Scientist: The target is a DUF2507 domain-containing protein from Weissella: MTESTVNQNFDIFSLVLLRDHLLPELLQDDQSEITYWAGKSIANEFQLTGANEIQNFFMSAGFGYLSNTSQKSFEQKWLLNGPVVDERLLKHPDASFAFEAGFLAQEIQQLTNCGAEAQWEAGKNSVTITVITEESIEMPD

The starting antibody Fv, with heavy (HC) and light (LC) chains each numbered sequentially, is: VH: QVQLVQSGAEVKKPGSSVKVSCKASGGDLTAYSLHWVRQAPGQGLEWIGRIRLKNGDTNYNQKFKGRATITADKSTSTAYMELSSLRSEDTAVYYCARLGILSPGSRDYWGQGTLVTVSS VL: QIQLTQSPSSLSASVGDRVTITCSASSSIDILYWYQQKPGKAPKAWIYYNTKLASGVPSRFSGSGSGTDYTLTISSLQPEDFATYYCQQNEDGPLTFGGGTKVEIK

The two are predicted to dock like this:
Amino acid sequence: MTESTVNQNFDIFSLVLLRDHLLPELLQDDQSEITYWAGKSIANEFQLTGANEIQNFFMSAGFGYLSNTSQKSFEQKWLLNGPVVDERLLKHPDASFAFEAGFLAQEIQQLTNCGAEAQWEAGKNSVTITVITEESIEMPD
Amino acid sequence: QVQLVQSGAEVKKPGSSVKVSCKASGGDLTAYSLHWVRQAPGQGLEWIGRIRLKNGDTNYNQKFKGRATITADKSTSTAYMELSSLRSEDTAVYYCARLGILSPGSRDYWGQGTLVTVSS
Amino acid sequence: QIQLTQSPSSLSASVGDRVTITCSASSSIDILYWYQQKPGKAPKAWIYYNTKLASGVPSRFSGSGSGTDYTLTISSLQPEDFATYYCQQNEDGPLTFGGGTKVEIK
Repeated sequence: MTESTVNQNFDIFSLVLLRDHLLPELLQDDQSEITYWAGKSIANEFQLTGANEIQNFFMSAGFGYLSNTSQKSFEQKWLLNGPVVDERLLKHPDASFAFEAGFLAQEIQQLTNCGAEAQWEAGKNSVTITVITEESIEMPD
Repeated sequence: QVQLVQSGAEVKKPGSSVKVSCKASGGDLTAYSLHWVRQAPGQGLEWIGRIRLKNGDTNYNQKFKGRATITADKSTSTAYMELSSLRSEDTAVYYCARLGILSPGSRDYWGQGTLVTVSS
Repeated sequence: QIQLTQSPSSLSASVGDRVTITCSASSSIDILYWYQQKPGKAPKAWIYYNTKLASGVPSRFSGSGSGTDYTLTISSLQPEDFATYYCQQNEDGPLTFGGGTKVEIK
């Protein structure tokens, strides 16, 4: 695969099996904490240059469709939705999105050189990821 | 896995200065601020100031402006807080901490604290 | 500078009681934190972003509020909840703590 420019379909069943069945079985009560920090760690290996590349990465990696819905001085809200998110929440209402939250926080931190942490909250068909930064930031496109 | 390790307890005379160190390890804190907070015996938490590790920018509680100096050495990942013109009221445990932003799986980090005793 | 006023300064309650601690800010803020501190230990983050529990915090704890008025509630007090609780803000301007609320178990 020559980078993120290759669009590949993936089997959502395989994703749900790994993300929402296998990982909770292995990690149990530690899932959210471990996967959040794993998301931050893995994000260090991808030098994404702006909001557009992050959104494209989310789609290509099977995380879902990401969009920014609000921005305050220290707080951004991002919406995560689409067929992957629909299936994960349908099959596992308690599915964890801590990995996606940690990944997004770290990408924003890398782009802005400003400490960033995230939290997430699942709705019926979507996830809101809230990123809080040490200072006011501006996201490049 | 971030750890903040502070220098040991100190006994000082009134009018002197103290310099407390805080060494960070186990993570990249350059994108964050490091805060100094003190607590006198039986009292509440009192913010002294902070330093942005990336660029050395400082901000101080007005109560301590002119007496407190916060610095950092990026090559050793160590921050310092110096308090001058010490009085008996400055007897306290002094903490360094990463404060401010938290999320699921994230945590604040506090040093173990440094007891500074000012007595004649 | 935003002042945080906690009430009460101390309280004594029985195991199983509902306990409510308030924190009032001198001007409107968006984000409030709560810390728990046990004697001889550094404080620990307890509730962040107004309502979210830090890792390992029992579900009997909750946070609420907005603007200038915030609360920490313990729905059914347990012996391990004996501690001092502080609110904290870190918006534009200097970081400030509330004066603390000491919770004692009868």

Colleague: All the structures and outcomes we discuss are a model's predictions, plausible but unverified by measurement.

Scientist: The first round is HC p.Ile101Gln, in CDR-H3, where the isoleucine rests against target Ala116, Glu117 and Ile132. Is it expected to increase affinity?

Colleague: No change is expected, so the starting Fv remains the working design. Glutamine touches target Glu117 and Glu134, while nearby loop residues lose contacts. The isoleucine seems dispensable here.

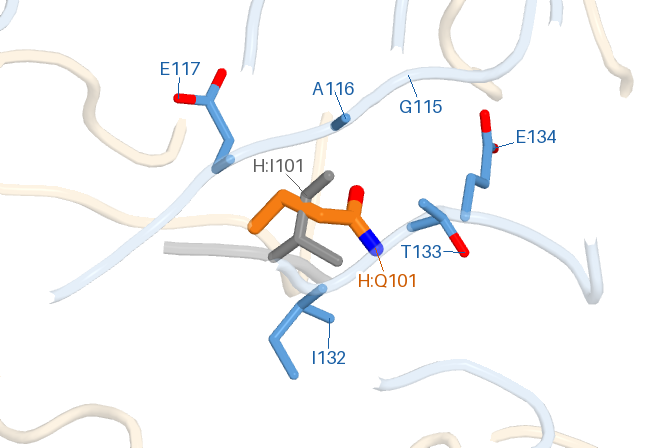
HC p.Ile101Gln, with the old side chain gray, the new one orange, and target residues including Glu117, Ile132 and Glu134 blue. Here and below, any dashes link polar atoms that lie close in one sampled model; the text goes by what most predictions agree on, which may be fewer bonds.

Scientist: HC Ser103, in the same loop, hydrogen-bonds to target Tyr36 and the Ala118 backbone. Does HC p.Ser103Gly bind more poorly?

Colleague: No, predicted binding is comparable, and serine stays. Glycine makes no lasting contact, but HC Leu102 settles against target Glu117 and Ala118, and HC Arg50 pairs with target Glu135, which may compensate.

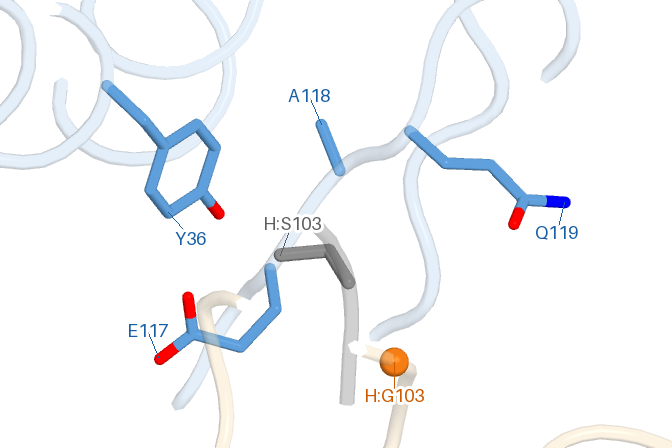
HC p.Ser103Gly beside target Tyr36, Glu117, Ala118 and Gln119.

Scientist: Next come HC p.Tyr32Asp, p.Ile101Pro and p.Ser106Tyr together. HC Tyr32, in CDR-H1, hydrogen-bonds to target Gln109, Glu117 and the Ala116 backbone. The isoleucine sits as before, and HC Ser106 grazes target Tyr36 and Glu117. Would you expect these to destabilise the complex?

Colleague: Yes, it is likely destabilised severely, and all three are dropped. The binder cannot be placed reliably, so no contacts reveal which substitution is responsible.

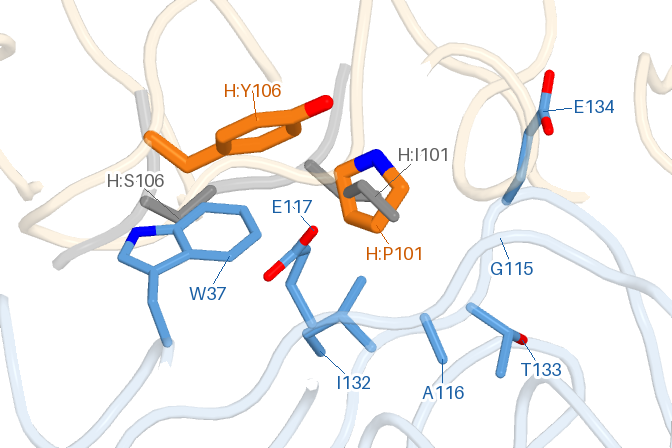
HC p.Ile101Pro and p.Ser106Tyr with target Trp37, Glu117 and Ile132.

Scientist: HC Gly105, in CDR-H3, only brushes target Glu33 and Tyr36. Does HC p.Gly105Tyr bind more tightly than the working design?

Colleague: Yes, it is predicted to, and it is carried forward. Tyrosine lies against target Ser32, Glu33, Tyr36, Ala98 and Trp120. It hydrogen-bonds to that tryptophan and, through its backbone, to target Trp37. The ring probably fills a partly aromatic patch that glycine leaves vacant.

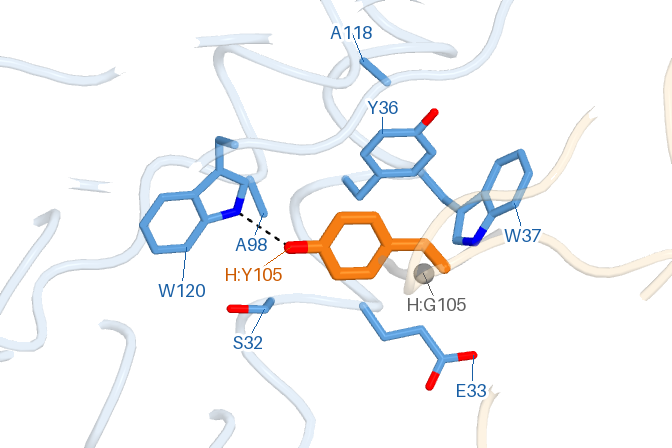
HC p.Gly105Tyr among target Glu33, Tyr36, Trp37 and Trp120.

Scientist: In CDR-H1, HC Ala31 touches target Gln109 and shares a backbone hydrogen bond with target Gly115. Is HC p.Ala31Gly expected to raise affinity?

Colleague: Yes, an increase is expected, and glycine joins the working design. It loses the Gln109 contact but keeps the backbone bond. Elsewhere, HC Ser106 gains a hydrogen bond to target Glu117, and LC Tyr49 one to target Glu75. Glycine's flexibility may let the interface settle more favorably.

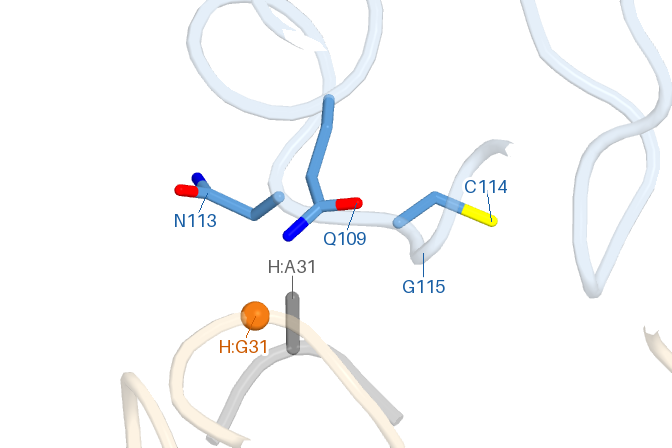
HC p.Ala31Gly near target Gln109 and Gly115.

Scientist: HC Tyr105 now contacts target Ser32, Glu33, Tyr36, Trp37 and Trp120. In your opinion, is HC p.Tyr105Arg a poorer binder?

Colleague: Yes, predicted binding weakens, so tyrosine stays. Arginine forms a salt bridge with target Glu33 but abandons the rest of the patch. Pairing charges apparently cannot replace the ring's broad packing.

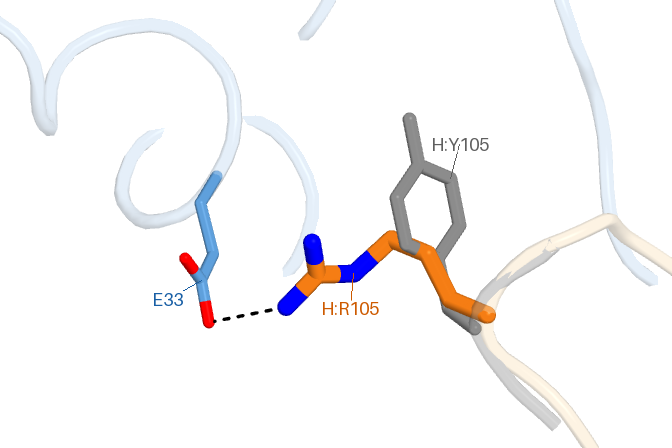
HC p.Tyr105Arg with target Glu33, the old binder superimposed on the new pose.

Scientist: Now HC p.Tyr32Asp comes alone. The tyrosine currently hydrogen-bonds to target Lys40 and Glu117, and also leans on Gln109, Gly115 and Glu134. Would this destabilise the complex?

Colleague: Yes, that is likely, and it is not kept. Aspartate only skims target Gln109, Gly115 and Glu134. It is probably too short, and its charge may be unwelcome near the target's glutamates.

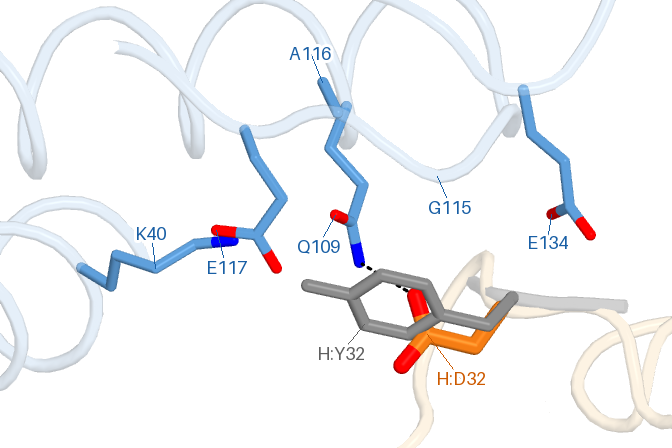
HC p.Tyr32Asp with target Lys40, Gln109, Glu117 and Glu134.

Scientist: The next round combines HC p.Gly31Arg, p.Arg52Tyr and p.Ser103Val. The glycine bonds to target Gly115, the CDR-H2 arginine pairs with target Glu135, and the serine now just grazes target Tyr36, Glu117 and Ala118. Does this variant bind more tightly?

Colleague: No, less tightly in the model, so the working design stands. HC Arg31 hydrogen-bonds to target Gln106, HC Tyr52 bonds to the backbone of target Asn113, and HC Val103 meets target Glu117, Ala118 and Gln119. Losing the old backbone bond and salt bridge may outweigh these gains, but no substitution can be singled out.

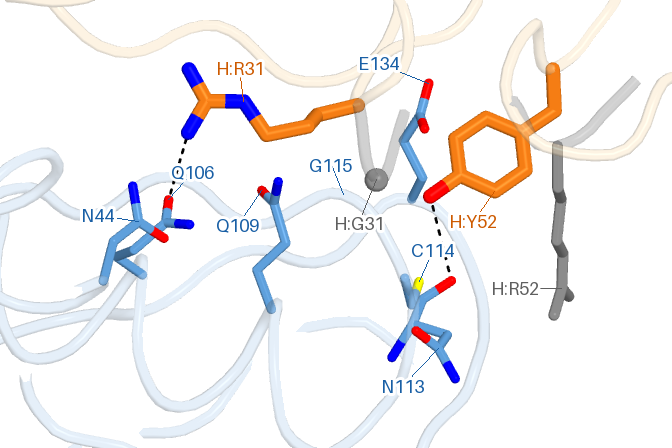
HC p.Gly31Arg and p.Arg52Tyr near target Gln106, Gln109, Asn113 and Gly115.

Scientist: Then come HC p.Thr30Asp, HC p.Ser33Ala and LC p.Asp30Glu, in the first CDR of each chain. The threonine has no persistent contact, the serine hydrogen-bonds to target Glu134 through side chain and backbone, and the LC aspartate bonds to target Ser73. Is affinity expected to increase?

Colleague: Yes, an increase is expected, and all three are kept. HC Asp30 has no stable partner, HC Ala33 retains only the backbone bond, and LC Glu30 lightly touches target Lys72, Ser73 and Phe74. Those contacts do not explain the gain. It may be indirect, since target Glu134 acquires a salt bridge with HC Arg52 and packing from HC Leu102.

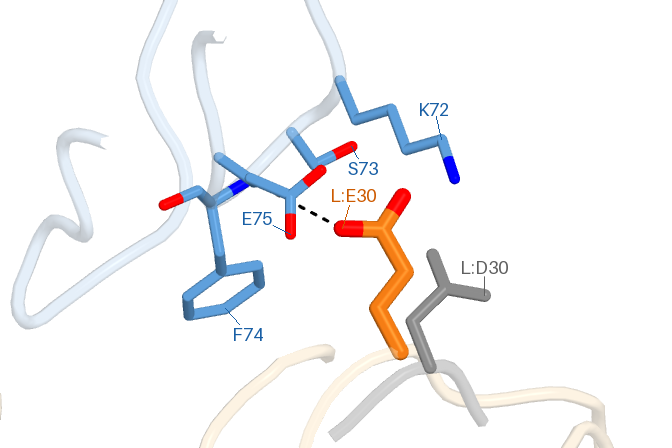
LC p.Asp30Glu beside target Lys72, Ser73 and Phe74.

Scientist: Consider HC p.Leu102Ser, HC p.Tyr105Leu and LC p.Tyr49Asn. The leucine covers target Ala116, Glu117, Thr133 and Glu134, and HC Tyr105 occupies its aromatic patch. LC Tyr49, in CDR-L2, bonds to target Glu75 and touches Ile132. Would you expect a less stable complex?

Colleague: Yes, likely much less stable, and none is kept. HC Ser102 and LC Asn49 touch only target Ile132, and HC Leu105 only target Tyr36. The combined loss of packing and tyrosine hydrogen bonds is a plausible cause.

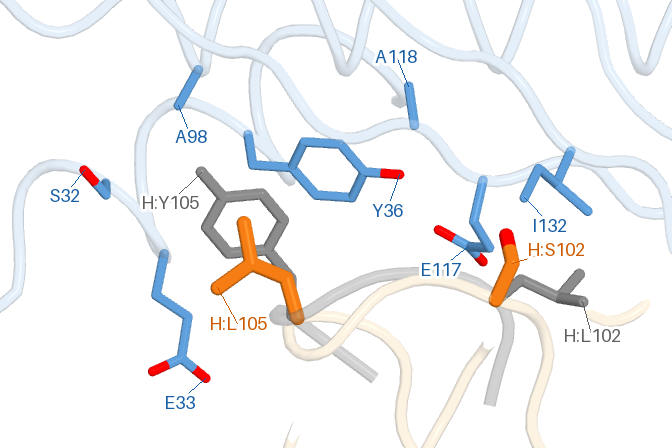
HC p.Tyr105Leu and p.Leu102Ser with target Tyr36, Glu117 and Ile132.

Scientist: LC Ile31, in CDR-L1, rests on target Phe74. Does LC p.Ile31Pro bind more tightly than the working design?

Colleague: No, about as tightly by prediction, so isoleucine stays. Proline meets the same ring, suggesting that either nonpolar side chain serves.

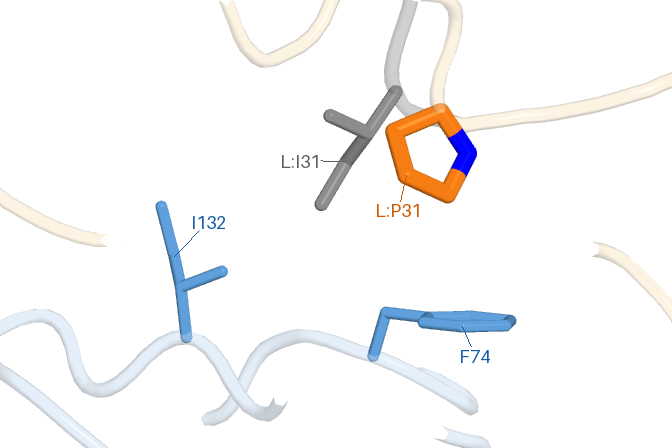
LC p.Ile31Pro with target Phe74 and Ile132.

Scientist: HC Gly31 still makes just its backbone bond to target Gly115. Does the reversal, HC p.Gly31Ala, tighten binding?

Colleague: No, modelled binding is weaker, and glycine stays. Alanine keeps that bond and touches target Gln109 again, but HC Ser106 loses its hydrogen bond to target Glu117. This mirrors the earlier round and suggests an indirect cost.

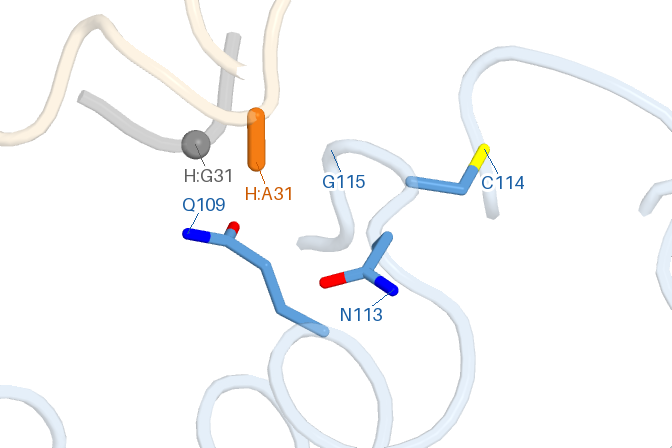
HC p.Gly31Ala near target Gln109, Asn113 and Gly115.

Scientist: At that same backbone-bonded glycine, is HC p.Gly31Asp expected to increase affinity?

Colleague: No change is expected, so glycine remains. Aspartate preserves the backbone bond and hydrogen-bonds to target Gln109. That polar contact, which alanine cannot make, may offset the cost of a side chain.

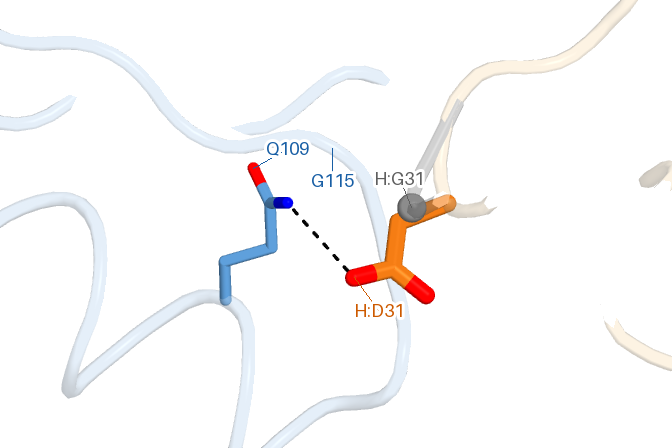
HC p.Gly31Asp beside target Gln109 and Gly115.

Scientist: HC Ser106, in CDR-H3, touches target Trp37 and hydrogen-bonds to Glu117. Do you think HC p.Ser106His binds more poorly?

Colleague: Yes, that is the prediction, and serine stays. Histidine keeps both interactions, but HC Leu102 loses contact with target Ala116, and HC Ser103 loses a hydrogen bond to target Glu117. The larger ring may displace its neighbors.

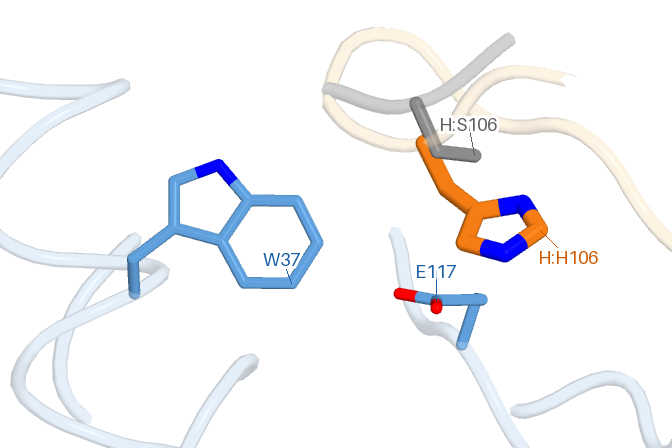
HC p.Ser106His with target Trp37 and Glu117.

Scientist: Which design comes out best overall?

Colleague: The one carrying HC p.Thr30Asp, p.Ala31Gly, p.Ser33Ala and p.Gly105Tyr with LC p.Asp30Glu, predicted to bind far better than the starting Fv: VH: QVQLVQSGAEVKKPGSSVKVSCKASGGDLDGYALHWVRQAPGQGLEWIGRIRLKNGDTNYNQKFKGRATITADKSTSTAYMELSSLRSEDTAVYYCARLGILSPYSRDYWGQGTLVTVSS VL: QIQLTQSPSSLSASVGDRVTITCSASSSIEILYWYQQKPGKAPKAWIYYNTKLASGVPSRFSGSGSGTDYTLTISSLQPEDFATYYCQQNEDGPLTFGGGTKVEIK

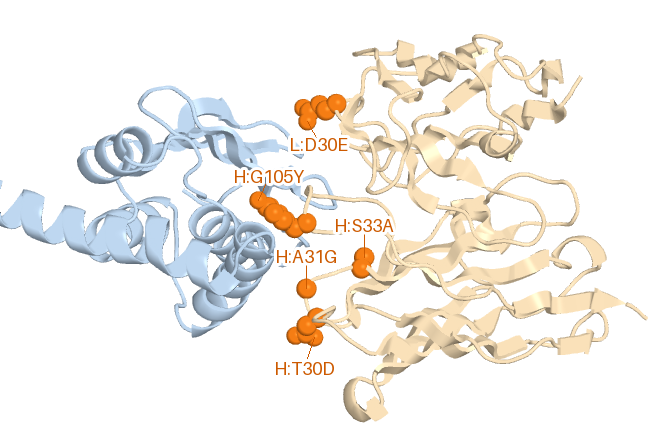
The final complex, with the target pale blue, the binder pale orange and side chains that differ from the start as orange spheres.

Scientist: So what does this target want from a binder?

Colleague: The predictions favor tyrosine at HC 105, beside target Tyr36, Trp37 and Trp120, and at HC 32, against target Gly115 and Glu117. They favor a small serine at HC 106 and glycine at HC 31, bonded to target Gly115, though aspartate is tolerated there.

In the final model, HC Arg50, Arg52 and Arg98 counter the acidic surface of target Glu117, Glu134 and Glu135. HC Leu102 adds nonpolar packing, and LC Tyr49 bonds to target Glu75, though none of these is varied alone. HC 101, HC 103 and LC 31 allow some latitude.

The predictions argue against alanine at HC 31, aspartate at HC 32, arginine at HC 105 and histidine at HC 106, and against shrinking several packing side chains at once.